Scientist: The target is a type II toxin-antitoxin system MqsR family toxin from Parabacteroides.

Target sequence: MATEDEVSQFLSQFQTKLTIFNIVFVDREKNRNALMELGITSNMRLEIIKNLVVEDYSHTITDNLLYGYGEMWVFGKDLNGEEIYIKISLGKANKSTICISFHKAEQKMAYPYKNN

Starting nanobody, numbered sequentially along the chain: QVQLQESGGGLVQAGGSLRLSCAASGRTSSIDISAWFRQTPGKEREFVAAINWVHDVTLYADSVKGRLTISRGNAKNTVSLQMNVLKPDDTAVYYCAAASLKQLGYFQYWGQGTQVTVSS

This is the structural model for those sequences.
């Protein structure tokens, strides 16, 4: 469980790297369908990710699988009454940041730093 | 608007050092990230180093880590690049850049560049 300060530092690092190296979106069925289902453009998706704050944080997942994403940071955002599940990573040094998941949440999410 | 002006470039022998400075003027309070890039003729502009003003988070390209150091003053009007153990491959035009995170994720402000030439 990352502390509030650790989430803030991650977001600063993520936003800095995004500005330098941009972001790539993992090609997954849920990610492909999400824009249509949510009624948003790819630019709107990028704006949502750029504007993530500490209060949006849910939890951190250590990547133990083949993909090598490192730590995966999970956030949630409300968009027109829909809860959105967002999973992002810093990616590798000197390479783009990564959005691993962007789609409707399948379960209600917990937000440890919201409203506190 | 923000204006950026680099200084400190020049000719230096391999193994030598230079310190580049970037002076920012105008609406500098809007700056969230300051960075150095470099470019050689015929190649794409390459990231060198960046600093985020909120948490003093620094980021370096792997090719310069340990040799180049980005630093900043207390106000958002000065950023420096200390360049040590310079190699001929470090020869390039060095650009200061700044970004506001209130806009799209890119650097909106650029200096005109300063030439660094490292002779063997």

Colleague: The structures and every effect on binding are computational predictions, not measurements.

Scientist: The first round is H55L. The binder's H55, in CDR2, lies against the target's S8 and S12 and hydrogen-bonds to S8. Which way does the predicted affinity move?

Colleague: Sharply downward, so the starting design stays. The variant has no reliable modelled placement on the target. Leucine cannot make the histidine's hydrogen bond, which may matter in this particular design, but there are no new contacts to check that against.

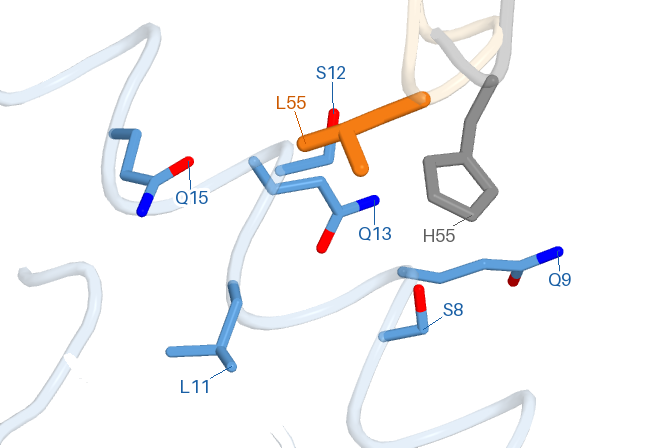
H55L laid onto the earlier design's pose near target S8, S12 and Q15, with the old side chain gray, the new one orange and target residues blue. Each close-up shows one of several predicted models, with close polar atoms joined by dashes; the text follows the consensus of the predictions, so the two can differ.

Scientist: Next is V57P, also in CDR2, where the valine rests on the target's Q13. What's the predicted binding outcome?

Colleague: A reduction, and valine stays. Again the complex is too uncertain to read. Proline restricts the backbone and has no amide hydrogen, so it may distort this stretch of CDR2.

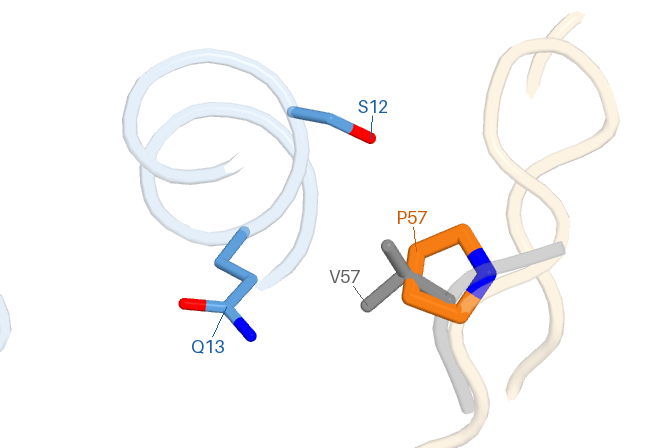
V57P beside target S12 and Q13.

Scientist: In CDR1, I33 sits against T16 and T19 on a target helix. Is I33M expected to retain, exceed or fall short of the binding of the best design so far?

Colleague: It retains it, and isoleucine is kept. Methionine touches the same threonines, so its flexible, nonpolar chain seems an adequate substitute. Elsewhere, the binder's V57 picks up target S12, and a backbone hydrogen bond to target K50 passes from the binder's Q103 to L104.

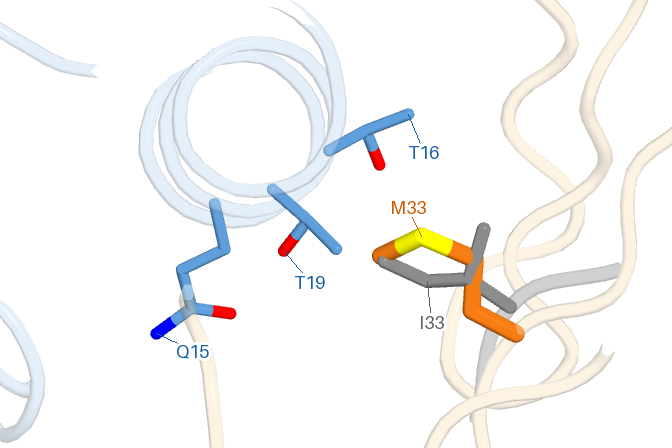
I33M with target Q15, T16 and T19.

Scientist: L104, in CDR3, only grazes the target's E47 and K50. Would the predictions class L104V as affinity-enhancing, affinity-reducing or neutral?

Colleague: Affinity-enhancing, and it becomes the best design so far. V104 nestles against target Q15 and K50 and takes over the backbone hydrogen bond to K50 from Q103. The binder's G105 also gains a backbone bond to target T19. The shorter side chain probably lets the loop settle closer.

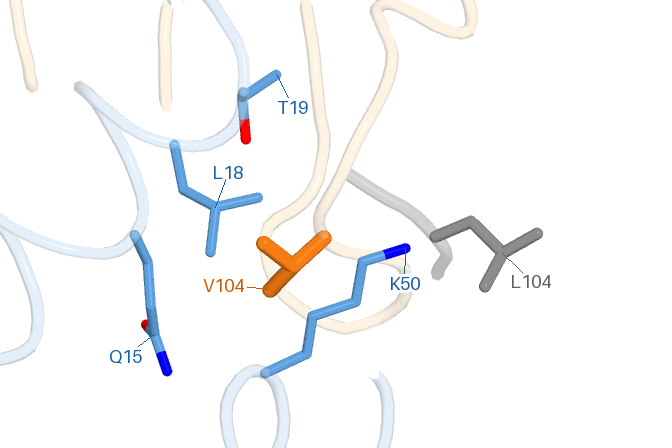
L104V with target Q15, L18, T19 and K50, the old binder laid onto the new pose.

Scientist: With V104 in place, the binder's H55 contacts target S8, Q9 and S12. Where does H55Q send the predicted affinity?

Colleague: Upward, so it is carried forward. Q55 touches only S12, and that smaller footprint hardly explains a gain. The binder's K102 and Q103 gain backbone hydrogen bonds to target K50 and T19 respectively, and V57 reaches S12. Meanwhile N52 loses a hydrogen bond to S12, and V104 loses its Q15 contact and its bond to K50. The benefit may lie in this wider reseating.

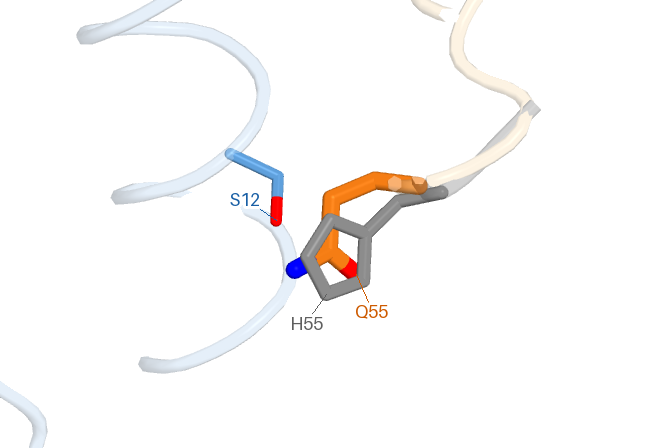
H55Q beside target S12, the old binder laid onto the new pose.

Scientist: Now a pair in CDR3, L101M/Q103Y. L101 just brushes the target's Q15, T19 and K50, while Q103 has that backbone bond to T19. What's the computed outcome for binding?

Colleague: An improvement, and both mutations stay. M101 lies against Q15 and T19, Y103 only skims T19, and the binder's I33 adds a contact with target I20. Methionine's longer reach could help, but the mutations arrive together, so neither can be given the credit.

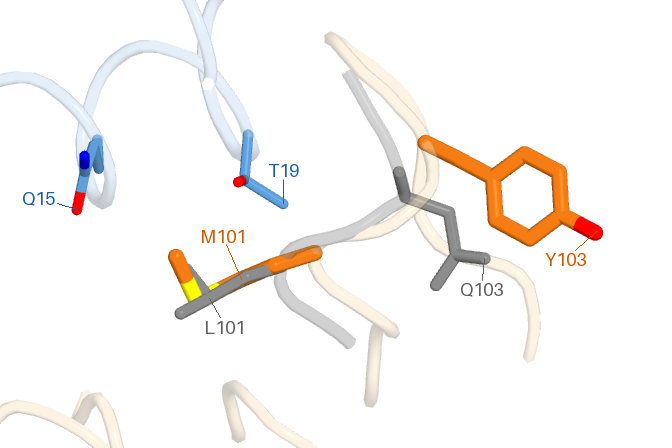
L101M/Q103Y with target Q15 and T19.

Scientist: In this design, the binder's Q55 rests on target S12 and hydrogen-bonds to Q15. How should Q55L compare in binding with the best design so far?

Colleague: It is predicted to exceed it, and takes its place. L55 packs against both S12 and Q15, and the binder's N52 gains packing on target T16, although L59 leaves target K17 and M101 leaves Q15. Covering the helix with a nonpolar side chain may be worth more here than the hydrogen bond.

This same leucine fares very badly in the first round. The binders differ at CDR3 positions 101, 103 and 104, which suggests that its value depends on how that other loop sits.

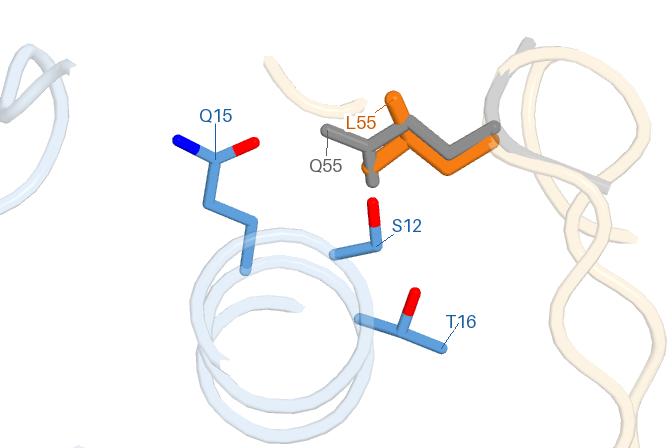
Q55L with target S12, Q15 and T16.

Scientist: The binder's K102, in CDR3, hydrogen-bonds through its backbone to target K50. How is K102R classed for predicted affinity?

Colleague: Neutral, so lysine remains. Arginine keeps the same bond. A backbone contact plausibly cares little which long, positive side chain is attached.

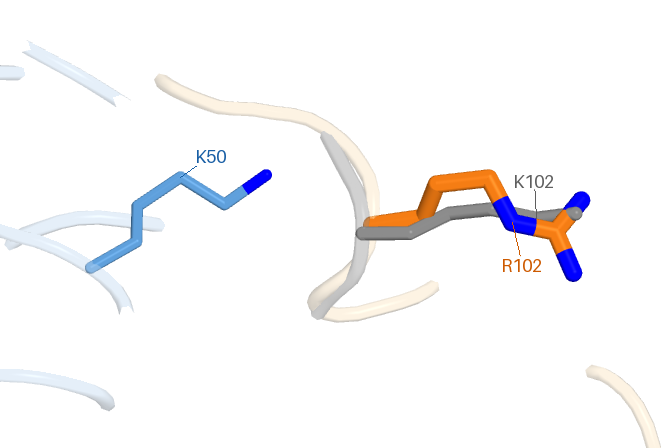
K102R beside target K50.

Scientist: The binder's V57 now sits on target S12 and T16. In which direction does modelled affinity go with V57M?

Colleague: Downward, and the mutation is dropped. M57 touches Q13 and T16, and the whole binder shifts. Its A50, L55 and L59 find target I20, Q13 and F21 respectively, but I33 comes away from T19 and I20, and L55 from Q15. The longer chain appears to push the binder out of a better fit.

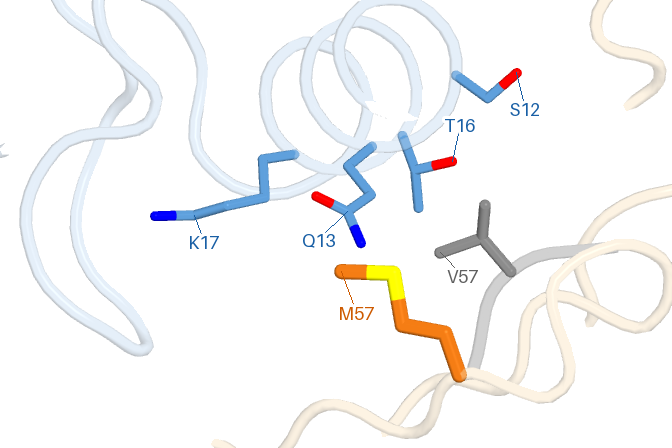
V57M with target S12, Q13, T16 and K17.

Scientist: Y103, in CDR3, makes only glancing contact with target T19 and K50. What does Y103F do to predicted binding?

Colleague: No meaningful shift, and tyrosine stays. F103 still just grazes T19. The hydroxyl seems dispensable, as suits a side chain at the edge of the interface.

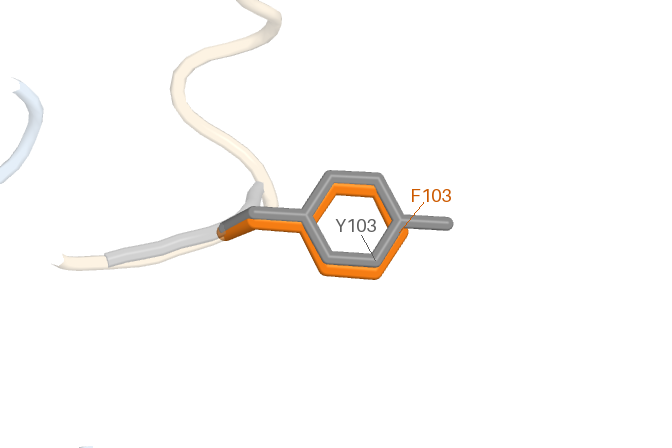
Y103F, with no target residue close enough to be drawn.

Scientist: Back to the binder's L55, lying on target S12 and Q15. Is L55A predicted to match, beat or fall short of the best design so far?

Colleague: It falls short, so leucine is kept. Alanine scarcely reaches S12 and misses Q15, and the binder's N52 loses its packing on T16. A methyl group is probably too small to cover this patch.

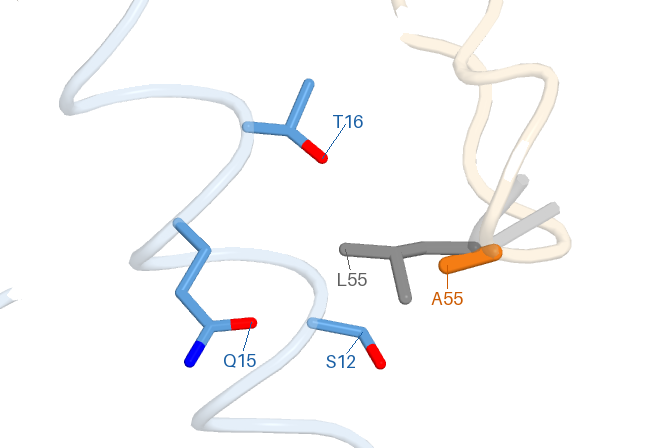
L55A with target S12, Q15 and T16.

Scientist: In CDR1, I33 currently contacts target T16, T19 and I20. Is I33L expected to enhance affinity, reduce it or be neutral?

Colleague: It is expected to reduce it greatly, and is set aside. Leucine touches the same residues, so its own contacts don't explain the loss. CDR2 does change: N52 loses packing on target T16, V57 leaves S12, and L55 trades Q15 for Q13. New hydrogen bonds from the binder's Y60 backbone and D62 to target N94 don't compensate. Since unbranched methionine is tolerated in an earlier design, leucine's branch, farther out than isoleucine's, may be the awkward feature.

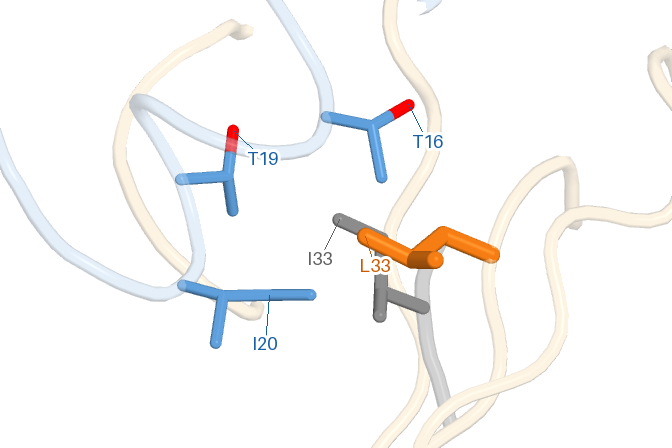
I33L with target T16, T19 and I20.

Scientist: G105, in CDR3, hydrogen-bonds backbone to backbone with target L18 and T19. Which way does G105L move the computed affinity?

Colleague: Far downward, and glycine stays. L105 keeps the bond to T19 and adds contacts with target F21 and N22, while the binder's L59 regains K17, but the bond to L18 is gone. Having no side chain probably lets glycine approach the end of the helix closely, at backbone angles other residues find difficult.

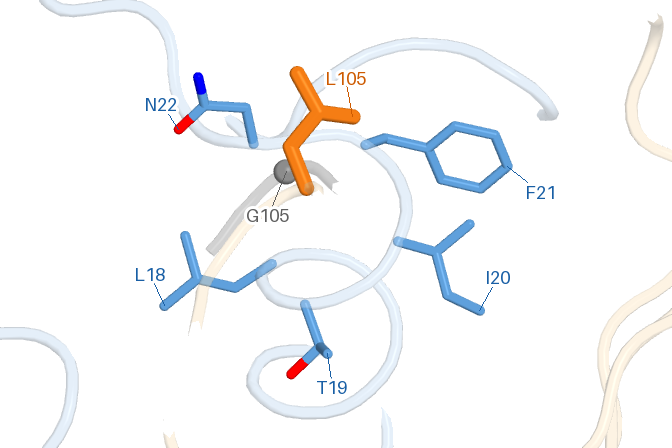
G105L with target L18, T19, I20, F21 and N22.

Scientist: What binding outcome is predicted for L55S, again replacing the CDR2 leucine that covers target S12 and Q15?

Colleague: A reduction, so it isn't kept. Serine only brushes S12 and T16. The binder's L59 picks up target K17, but N52 loses its packing on T16, just as with alanine. Both small residues lose ground, polar or not, which points to a need for reach.

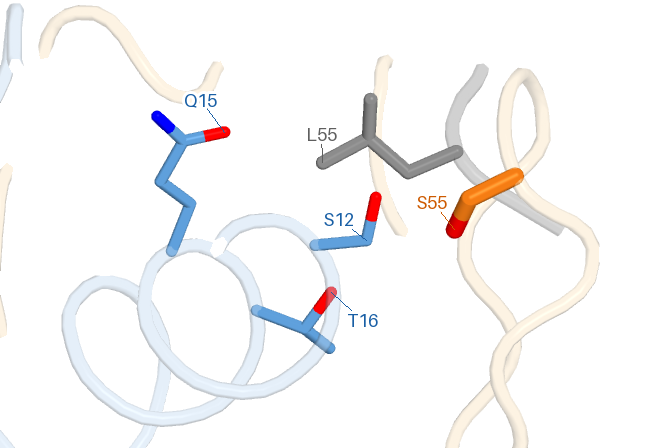
L55S with target S12, Q15 and T16.

Scientist: Take L59G/G105K. In CDR2, L59 rests on target T16, and in CDR3, G105 has its backbone bonds to L18 and T19. Does predicted binding hold, rise or fall against the best design so far?

Colleague: It falls far short, with no dependable bound arrangement, and neither mutation is kept. One strips away a nonpolar side chain, and the other adds bulk and charge at a close backbone contact. The G105L result makes position 105 a suspect, but the effects can't be separated.

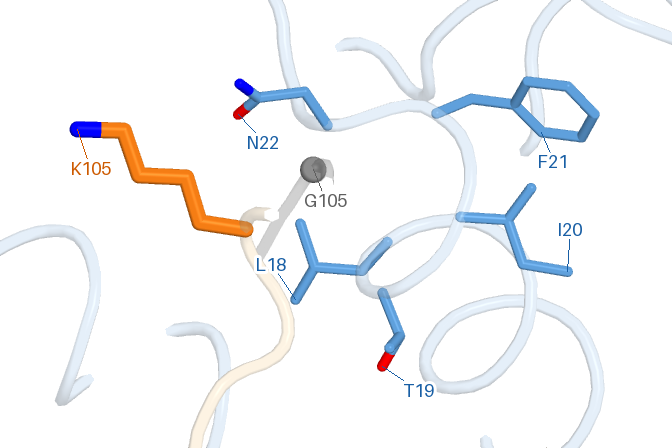
G105K laid onto the earlier design's pose near target L18, T19, I20, F21 and N22.

Scientist: The binder's N52, in CDR2, both hydrogen-bonds to target T16 and lies against it. How do the predictions classify N52L?

Colleague: Strongly affinity-reducing, so asparagine stays. The variant can't be placed on the target with confidence. Leucine is similar in size but has no amide to pair with a threonine hydroxyl, so the missing polar contact is a likely cause.

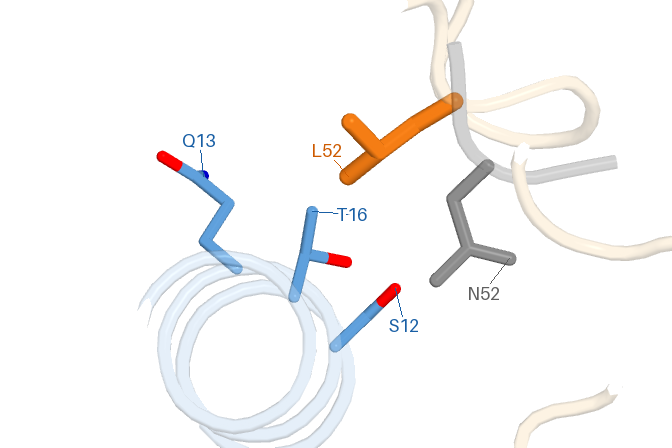
N52L with target S12, Q13 and T16.

Scientist: Which design comes out best overall?

Colleague: The one from round seven, carrying H55L/L101M/Q103Y/L104V relative to the start. It is predicted to bind far better than the starting nanobody, with a confidently modelled interface.

Its sequence is: QVQLQESGGGLVQAGGSLRLSCAASGRTSSIDISAWFRQTPGKEREFVAAINWVLDVTLYADSVKGRLTISRGNAKNTVSLQMNVLKPDDTAVYYCAAASMKYVGYFQYWGQGTQVTVSS

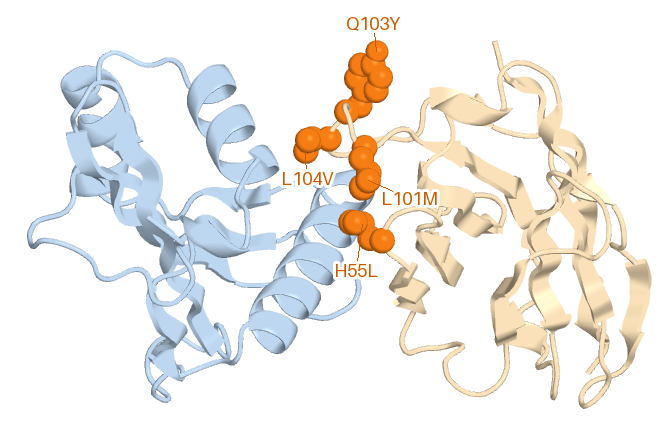
The whole final complex, with the target pale blue, the binder pale orange and side chains that differ from the start as orange spheres.

Scientist: So what does this target want from a binder?

Colleague: The predictions favor close coverage of its helical stretch from S12 to F21, with CDR3 reaching across to K50. Binder I33 covers target T16, T19 and I20, supported by the framework's F47 on I20 and F21 and CDR3's F107 on I20. CDR2 does best with asparagine at 52 to hydrogen-bond to T16, compact valine at 57, and leucine at 55 once CDR3 carries its mutations. L59 adds to the cover on T16.

In CDR3, they favor valine at 104, against target L18, N22, L46 and K50, and glycine at 105 for backbone bonds to L18 and T19. There is more freedom at 102, where lysine or arginine serves, and at 103, where tyrosine or phenylalanine does.

They argue against leucine at binder positions 33 or 52, small residues at 55, proline or methionine at 57, and bulky side chains at 105. On this surface, shape and backbone fit appear to count for more than added nonpolar bulk.